# Nanobody substitutions against a DUF1638 protein

The target is a DUF1638 domain-containing protein from Spirochaetota.

Target sequence: MSIKIISCSIFKNEIRKLIETGELSYQVDFIDSMLHIYPEKLQIVLENYVNRNKHDTIVITYGDCYPYMLDLENQHNIARTPGINCCEIILGHTLYSQLRKEGAFFMMPEWTTRWKEVFKSHLGLTQENAGYLMKEFHTKLIYLDTGLVDIPYKNLENMSDYVGLPYEILSVSLSNLKDSLQSSIEKVRKI

Starting nanobody, numbered sequentially along the chain: QVQLQESGGGLVQPGGSLRLSCAASGSIDSISVMGWYRQVPGKERELVATITNSGNIVFADSARGRFTISRGNAKNTVYLQMNNLKPEDTAVYYCWSLDLRDHTISTWGQGTQVTVSS

Predicted complex (target, then binder):
Amino acid sequence: MSIKIISCSIFKNEIRKLIETGELSYQVDFIDSMLHIYPEKLQIVLENYVNRNKHDTIVITYGDCYPYMLDLENQHNIARTPGINCCEIILGHTLYSQLRKEGAFFMMPEWTTRWKEVFKSHLGLTQENAGYLMKEFHTKLIYLDTGLVDIPYKNLENMSDYVGLPYEILSVSLSNLKDSLQSSIEKVRKI
Amino acid sequence: QVQLQESGGGLVQPGGSLRLSCAASGSIDSISVMGWYRQVPGKERELVATITNSGNIVFADSARGRFTISRGNAKNTVYLQMNNLKPEDTAVYYCWSLDLRDHTISTWGQGTQVTVSS
Repeated sequence: MSIKIISCSIFKNEIRKLIETGELSYQVDFIDSMLHIYPEKLQIVLENYVNRNKHDTIVITYGDCYPYMLDLENQHNIARTPGINCCEIILGHTLYSQLRKEGAFFMMPEWTTRWKEVFKSHLGLTQENAGYLMKEFHTKLIYLDTGLVDIPYKNLENMSDYVGLPYEILSVSLSNLKDSLQSSIEKVRKI
Repeated sequence: QVQLQESGGGLVQPGGSLRLSCAASGSIDSISVMGWYRQVPGKERELVATITNSGNIVFADSARGRFTISRGNAKNTVYLQMNNLKPEDTAVYYCWSLDLRDHTISTWGQGTQVTVSS
């Protein structure tokens, strides 16, 4: 019986860094972060993965971003990282909640390089509604700099212009992501 | 997570009217915005109208003046009243919801066909 991790690709660089440093030593497979706009395809991919690995313990590195996630994570050999979304997973509950109250809209590095796909295709923001909708709920964009790639200033400026919000850069360690993975592994080992 | 169920599409003559309905279920407290988009085959999906929890409405120019958008009393239903329909309004109409607070995620319905035949 082995432990296997299936993760949203939004964490690909960060998880690979944890493996490189020896802080994580399990097999990790990644699913494209944009797949959750196709929930039936995501369901098929996740269910196939679980079925192929039914004799293993599986840790799912996802927020609550897929309609049937609760059904999947209720299986005895499966745990999911705590957190409502990828940003809470990496920031931790306390800091996430504080910055959200300040009006932050968070961006991970991977989604920032794909910002047009995220804002337009995934979220449905258009030239007509983007600024209006984003400003109703947010005061700023926050880029989560994990230190693994150069800060994409041009993309951040374009995103800021598209939604009419200023951006900030926040340095983020990998400790919360690591702790979430370790606690999920420990949880399934006790079953 | 949110699920969306659309109804009200169909075939109508030019100048006619249709009312589309969309009901949300699941984690409905997370919904920040609901609305309607439409897609003609081979073209990009385009905005029709959106409405926020506070009642703020945005229309695409093509819909302004002919369409209205409203929410039901329970805040989990959105309606699109389409009047004076034209052949160029023929499309698949998708209900859409957006969580801009907790999940930063959109949900799309399966779509309902609206056909305005000449």

All structures and binding changes here are computed predictions, not measurements.

1. S54W, in CDR2, was computed to be unfavorable. The serine had hydrogen-bonded to E136 on a target helix. Tryptophan lay against target E136 and F137 and bonded to Y132 instead, but the nanobody shifted, and its framework Y37 lost a hydrogen bond to target N129. The large ring probably could not fit without disturbing contacts elsewhere.

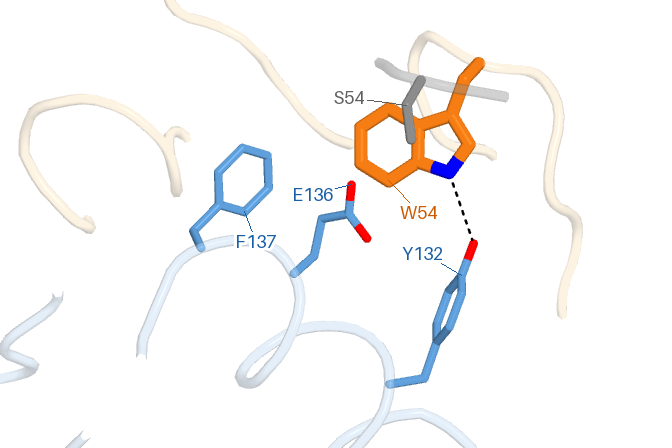
S54W near target Y132, E136 and F137, with the old side chain in gray, the new one in orange and target residues in blue. In every panel, a dashed line is a polar contact in that particular model; the text goes by what most predictions agree on, which may be fewer bonds.

2. L98R, in CDR3, was predicted to destabilize the complex severely. The leucine had rested against target L123, and with arginine there was no reliable model of how the proteins met. A likely reason is that a long, charged side chain is poorly suited to a contact between two leucines.

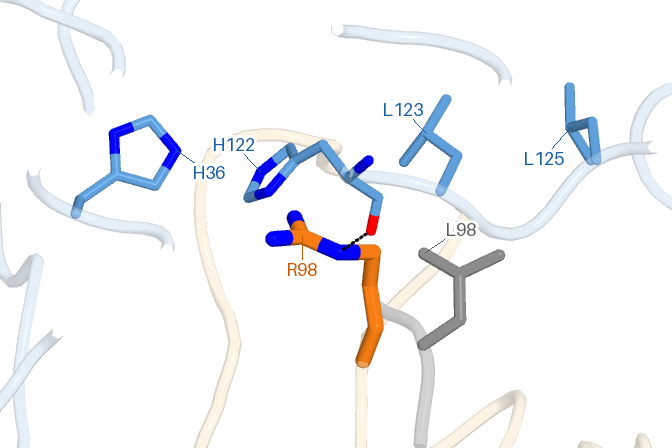
L98R with target H36, H122, L123 and L125.

3. With H103Y, also in CDR3, the modelled interaction got weaker. Histidine had sat against target I84. Tyrosine reached toward target N85, C87 and F106, hydrogen-bonding to the F106 backbone, while binder L100 lost touch with target H138. The new contacts apparently did not repay the loss of the old ones.

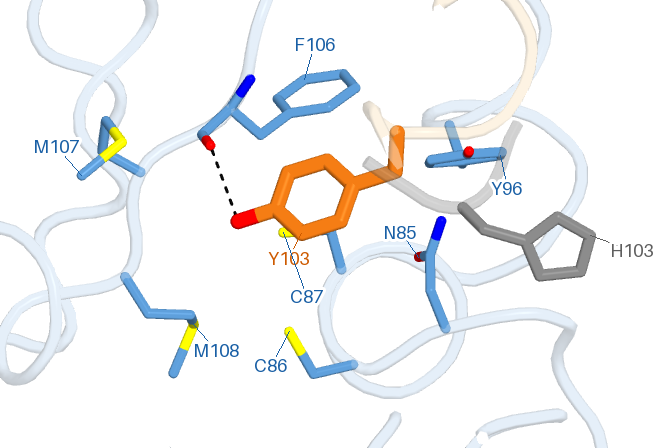
H103Y among target N85, C86, C87, Y96, F106, M107 and M108.

4. T50E, in CDR2, was predicted to destabilize the complex. Threonine had only grazed target N129, whereas glutamate pressed against it and formed a hydrogen bond. Binder V58, however, lost contact with target E128. Bringing a negative charge into the interface near that acidic residue may have cost more than the bond returned.

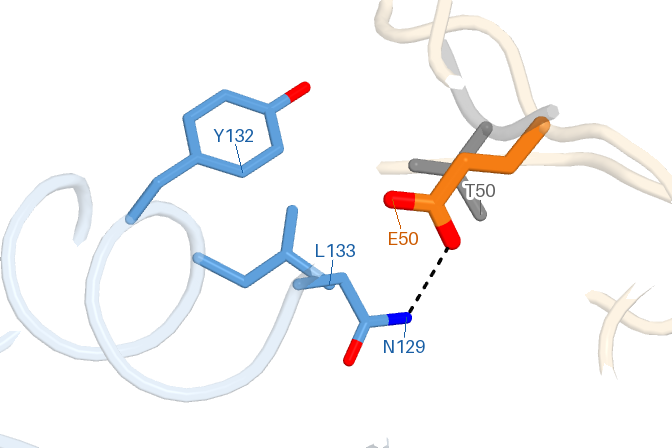
T50E beside target N129, Y132 and L133.

5. I105R, in CDR3, made the modelled interaction stronger. Isoleucine had made only glancing contact with target C65, H122 and L123. Arginine hydrogen-bonded to the backbone of C65, and binder D102 gained a bond to target Y96. A long polar side chain seems to suit this underused position. The variant became the best design so far.

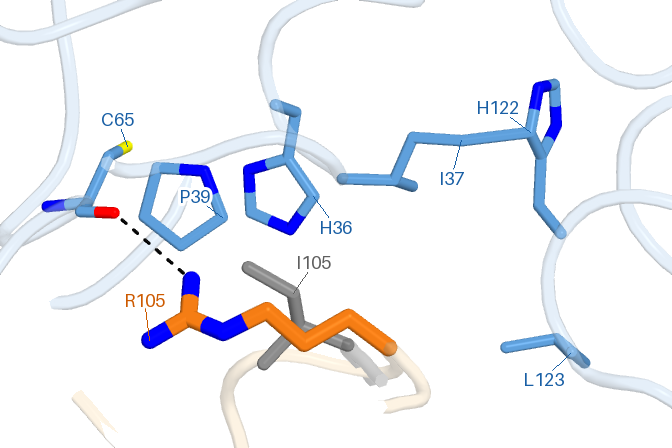
I105R with target H36, I37, P39, C65, H122 and L123.

6. The CDR3 pair L100M/H103P was computed to be unfavorable. Methionine kept the leucine's contacts with target M134 and F137 but lost those with L133 and H138. In the best design so far, H103 had hydrogen-bonded to target H36 and D64 and rested on I84, whereas proline touched only N85. Binder D102 and R105 also lost bonds to the target. Proline cannot donate hydrogen bonds, which may have mattered, but the effects of the two substitutions could not be separated.

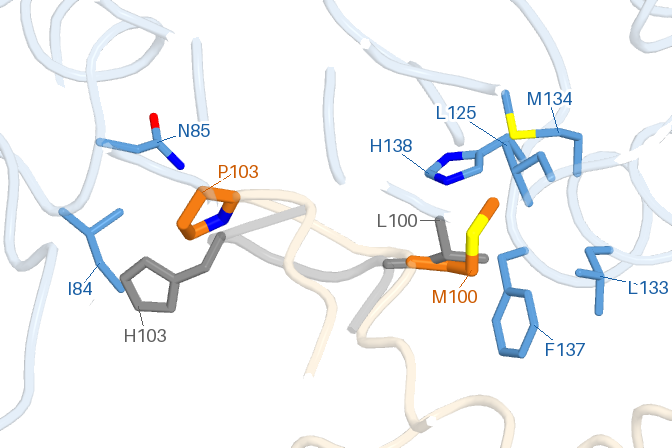
L100M/H103P with target I84, N85, L125, L133, M134, F137 and H138.

7. V58N, in CDR2, was predicted to stabilize the complex and was carried forward. Valine had touched target E128, N129 and Y132, while asparagine touched only Y132, so the contacts do not explain the gain. A polar side chain may simply be more comfortable beside these polar neighbors.

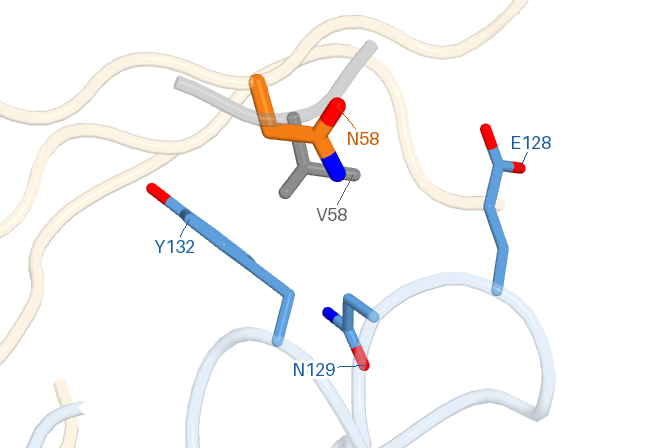
V58N near target E128, N129 and Y132.

8. The modelled interaction weakened with T52E. This CDR2 threonine had nestled against target E136 and hydrogen-bonded to it. Glutamate turned to target Y132 and L133, bonding to the tyrosine, and the nanobody moved so that its S32 and V33 came away from target F137. Extra length and repulsion from E136 are both plausible causes.

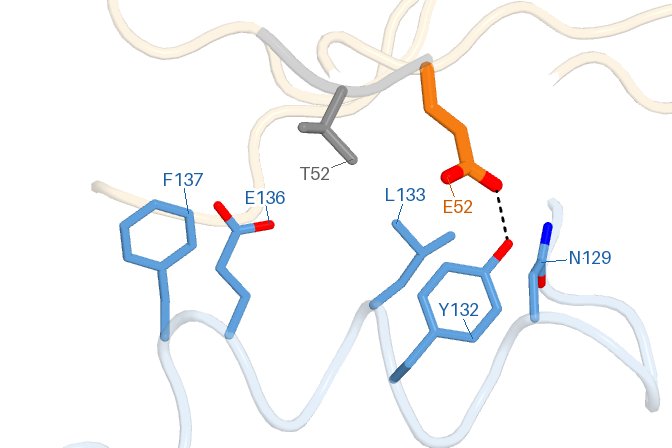
T52E with target N129, Y132, L133, E136 and F137.

9. T52Y was computed to be strongly unfavorable. No dependable binding pose emerged, so there were no new contacts to compare with the threonine's bond to target E136. Taken with the glutamate result, this suggests that position 52 has little room for anything larger than threonine, charged or not.

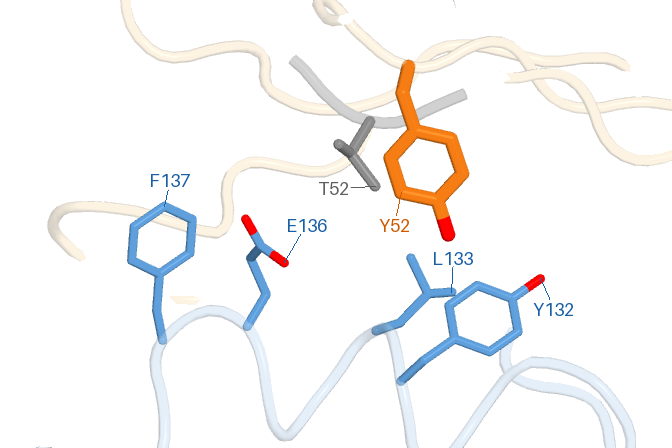
T52Y beside target Y132, L133, E136 and F137.

10. S106I, in CDR3, made the modelled interaction much weaker. Serine had hydrogen-bonded to the backbone of target H122 and lain against L123. With isoleucine, the nanobody's placement became uncertain. The branched side chain has no hydroxyl to make that bond and probably crowded the target backbone as well.

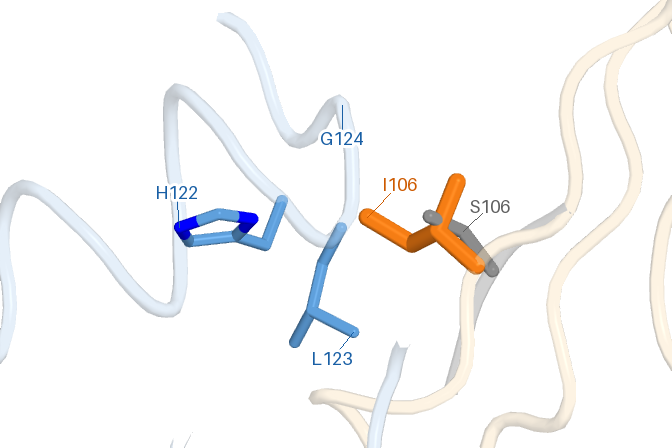
S106I, laid onto the earlier design's pose, with target H122, L123 and G124.

11. D102F, in CDR3, was predicted to destabilize the complex. Aspartate had formed a salt bridge with target R100, hydrogen-bonded to Y96 and rested against I84, while its backbone bonded to N85. Phenylalanine kept only the backbone bond. The bulky ring apparently could not settle against I84 and offered nothing in exchange.

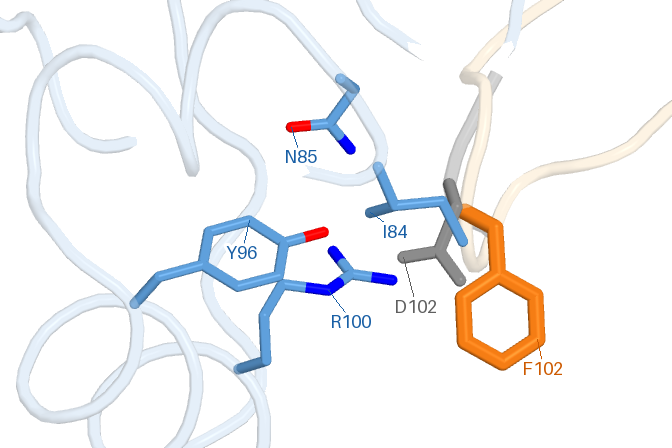
D102F with target I84, N85, Y96 and R100.

12. T104P, in CDR3, was computed to be favorable and joined the best design so far. Threonine had touched target F105, W111 and L123, and proline kept only F105. Next door, binder H103 gained hydrogen bonds to the backbone of target D64 and I84, although binder L100 lost its bond to target H138. Proline restricts the backbone and may have held the loop in a shape that suited H103.

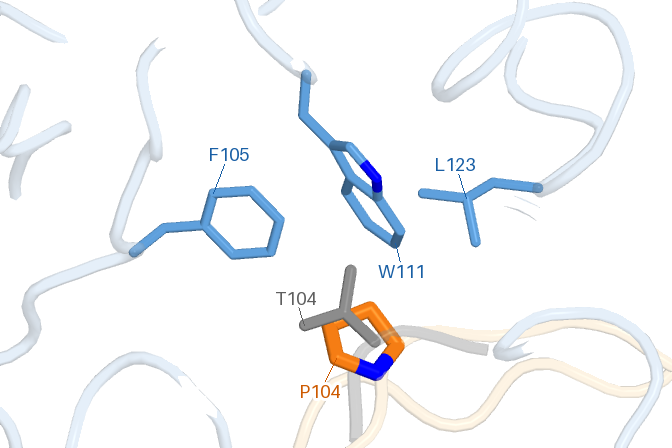
T104P near target F105, W111 and L123.

13. D102E left the modelled interaction essentially unchanged and was not kept. Glutamate preserved the salt bridge to target R100, the contact with I84 and the backbone bond to N85, but lost the hydrogen bond to Y96. That bond therefore looked dispensable.

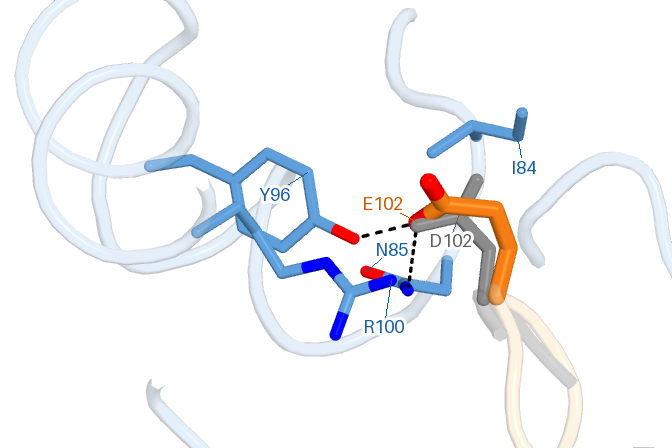
D102E with target I84, N85, Y96 and R100.

14. N56K, in CDR2, was computed to be roughly neutral, so asparagine stayed. The asparagine had touched and hydrogen-bonded to target E136, while lysine hardly reached it. The opposite charges produced no salt bridge. The lost bond seemed to matter little, perhaps because binder T52 and S54 also engaged E136.

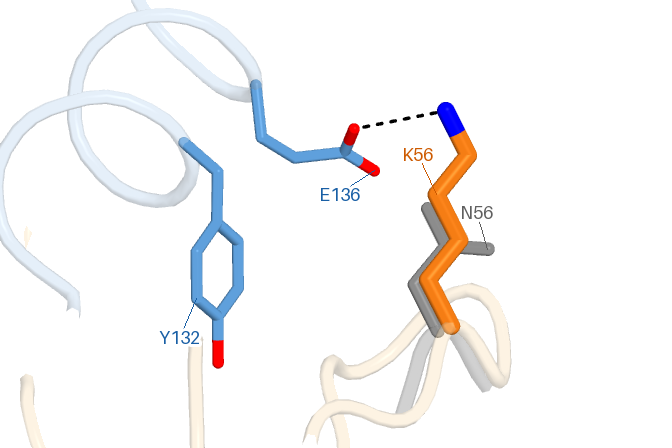
N56K beside target Y132 and E136.

15. With S54H/R101G, the modelled interaction got stronger, and both substitutions were carried forward. In CDR2, histidine kept the serine's hydrogen bond to target E136 and added close contact with E136 and F137, which tryptophan had reached only while giving up that bond. In CDR3, arginine and glycine alike only brushed target R100, though glycine removed a positive charge near it. Binder W96 gained contact with target L125, and binder R105 lost its bond to target C65. Either substitution, or both, could account for the gain.

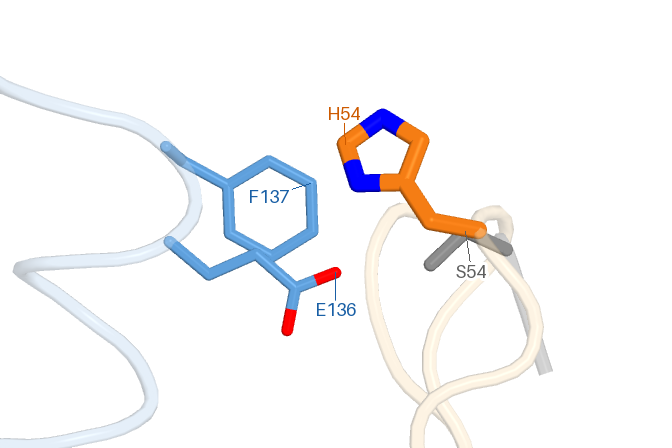
S54H with target E136 and F137.

16. N56T had no clear effect on the predicted stability of the complex and was set aside. Threonine still hydrogen-bonded to target E136, though it packed less closely than asparagine. Elsewhere, binder R105 regained its bond to target C65 and binder Q1 lost one to target E40.

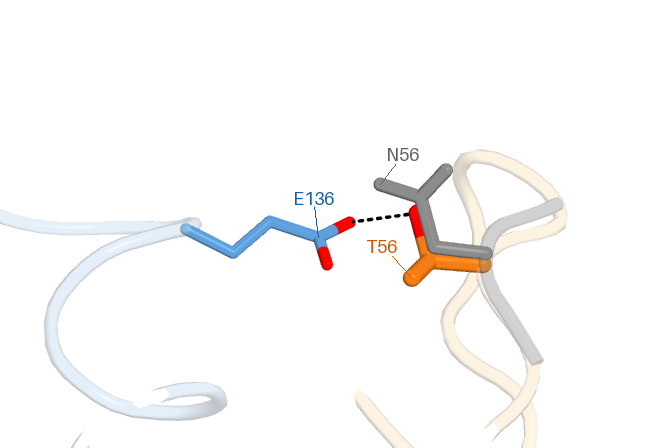
N56T beside target E136.

17. The CDR2 pair N56H/N58K was computed to be neither favorable nor unfavorable and was not adopted. Histidine reproduced the asparagine's hydrogen bond and packing with target E136, and lysine lay against target Y132 as N58 had. Both positions appeared to accept other polar residues, at least in this combination.

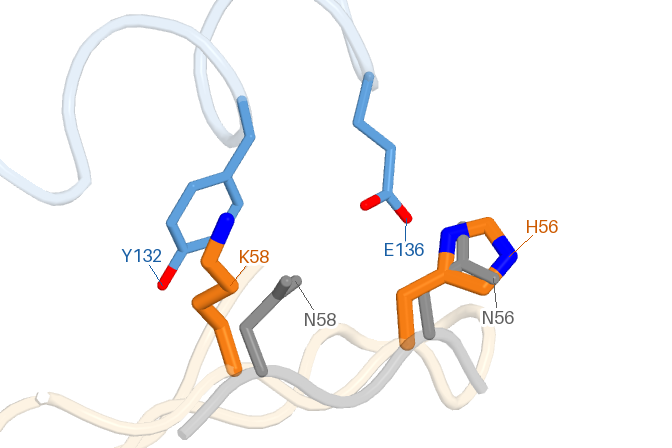
N56H/N58K with target Y132 and E136.

18. The modelled interaction stayed about the same with D102P, and aspartate was retained. Proline gave up the salt bridge to target R100 and the bond to Y96, but kept the contact with I84 and the backbone bond to N85. Since glutamate also kept I84 and phenylalanine did not, fit against I84 may matter more here than charge, although proline's rigidity could have offset the lost bonds.

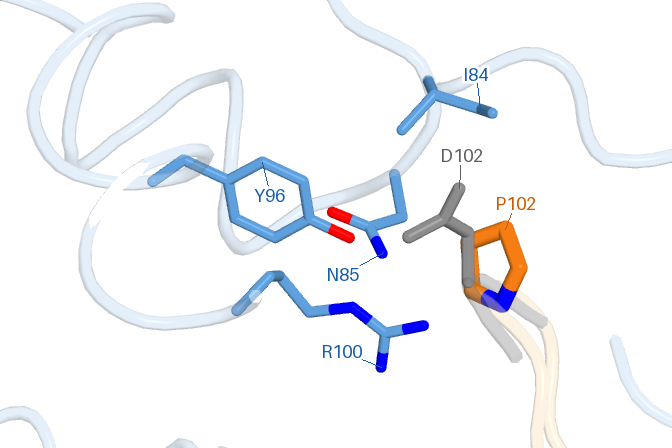
D102P with target I84, N85, Y96 and R100.

The best design overall carried S54H/V58N/R101G/T104P/I105R. It was predicted to bind far more strongly than the starting nanobody, and its interface was modelled with confidence.

Final nanobody: QVQLQESGGGLVQPGGSLRLSCAASGSIDSISVMGWYRQVPGKERELVATITNHGNINFADSARGRFTISRGNAKNTVYLQMNNLKPEDTAVYYCWSLDLGDHPRSTWGQGTQVTVSS

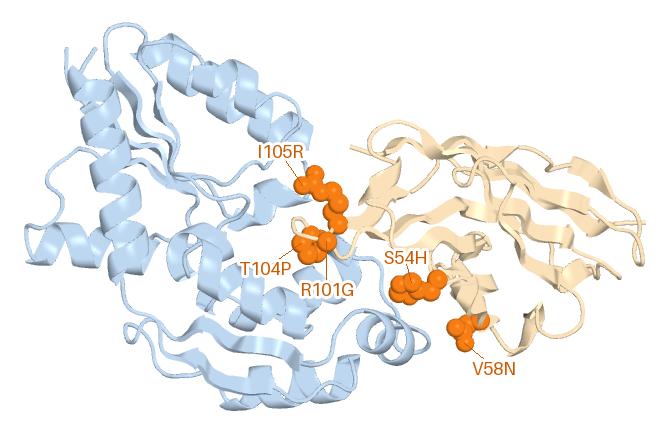
The final complex, with the target in pale blue, the nanobody in pale orange and the side chains that differ from the start as orange spheres.

The predictions favor a binder that fits closely against the target loop around L123. Binder position 98 appears to need a nonpolar side chain such as leucine, and position 106 a small hydrogen-bonding one such as serine to meet the backbone of target H122. Framework Y37 and CDR3 W96 also bonded to this stretch of target backbone, though neither was varied.

On the target helix bearing E136 and F137, the predictions favor compact hydrogen-bond donors from CDR2: threonine at binder position 52, and histidine, selected together with G101, at 54. Positions 56 and 58 are more forgiving, with several polar residues tolerated and asparagine preferred to valine at 58. Binder V33 and L100 supply nonpolar cover for target F137.

Along the rest of CDR3, the favored pattern is a residue at 102 that fits against target I84, histidine at 103 to bond with the target backbone, proline at 104 against target F105, and arginine at 105, which ended up against target P39.

The substitutions predicted to be most damaging were arginine at 98, tyrosine at 52 and isoleucine at 106. The predictions also argue against glutamate at 50 or 52 and larger aromatic rings at 54, 102 or 103. Several of these formed new hydrogen bonds and still weakened the modelled interaction, so an added contact is best judged alongside whatever it displaces.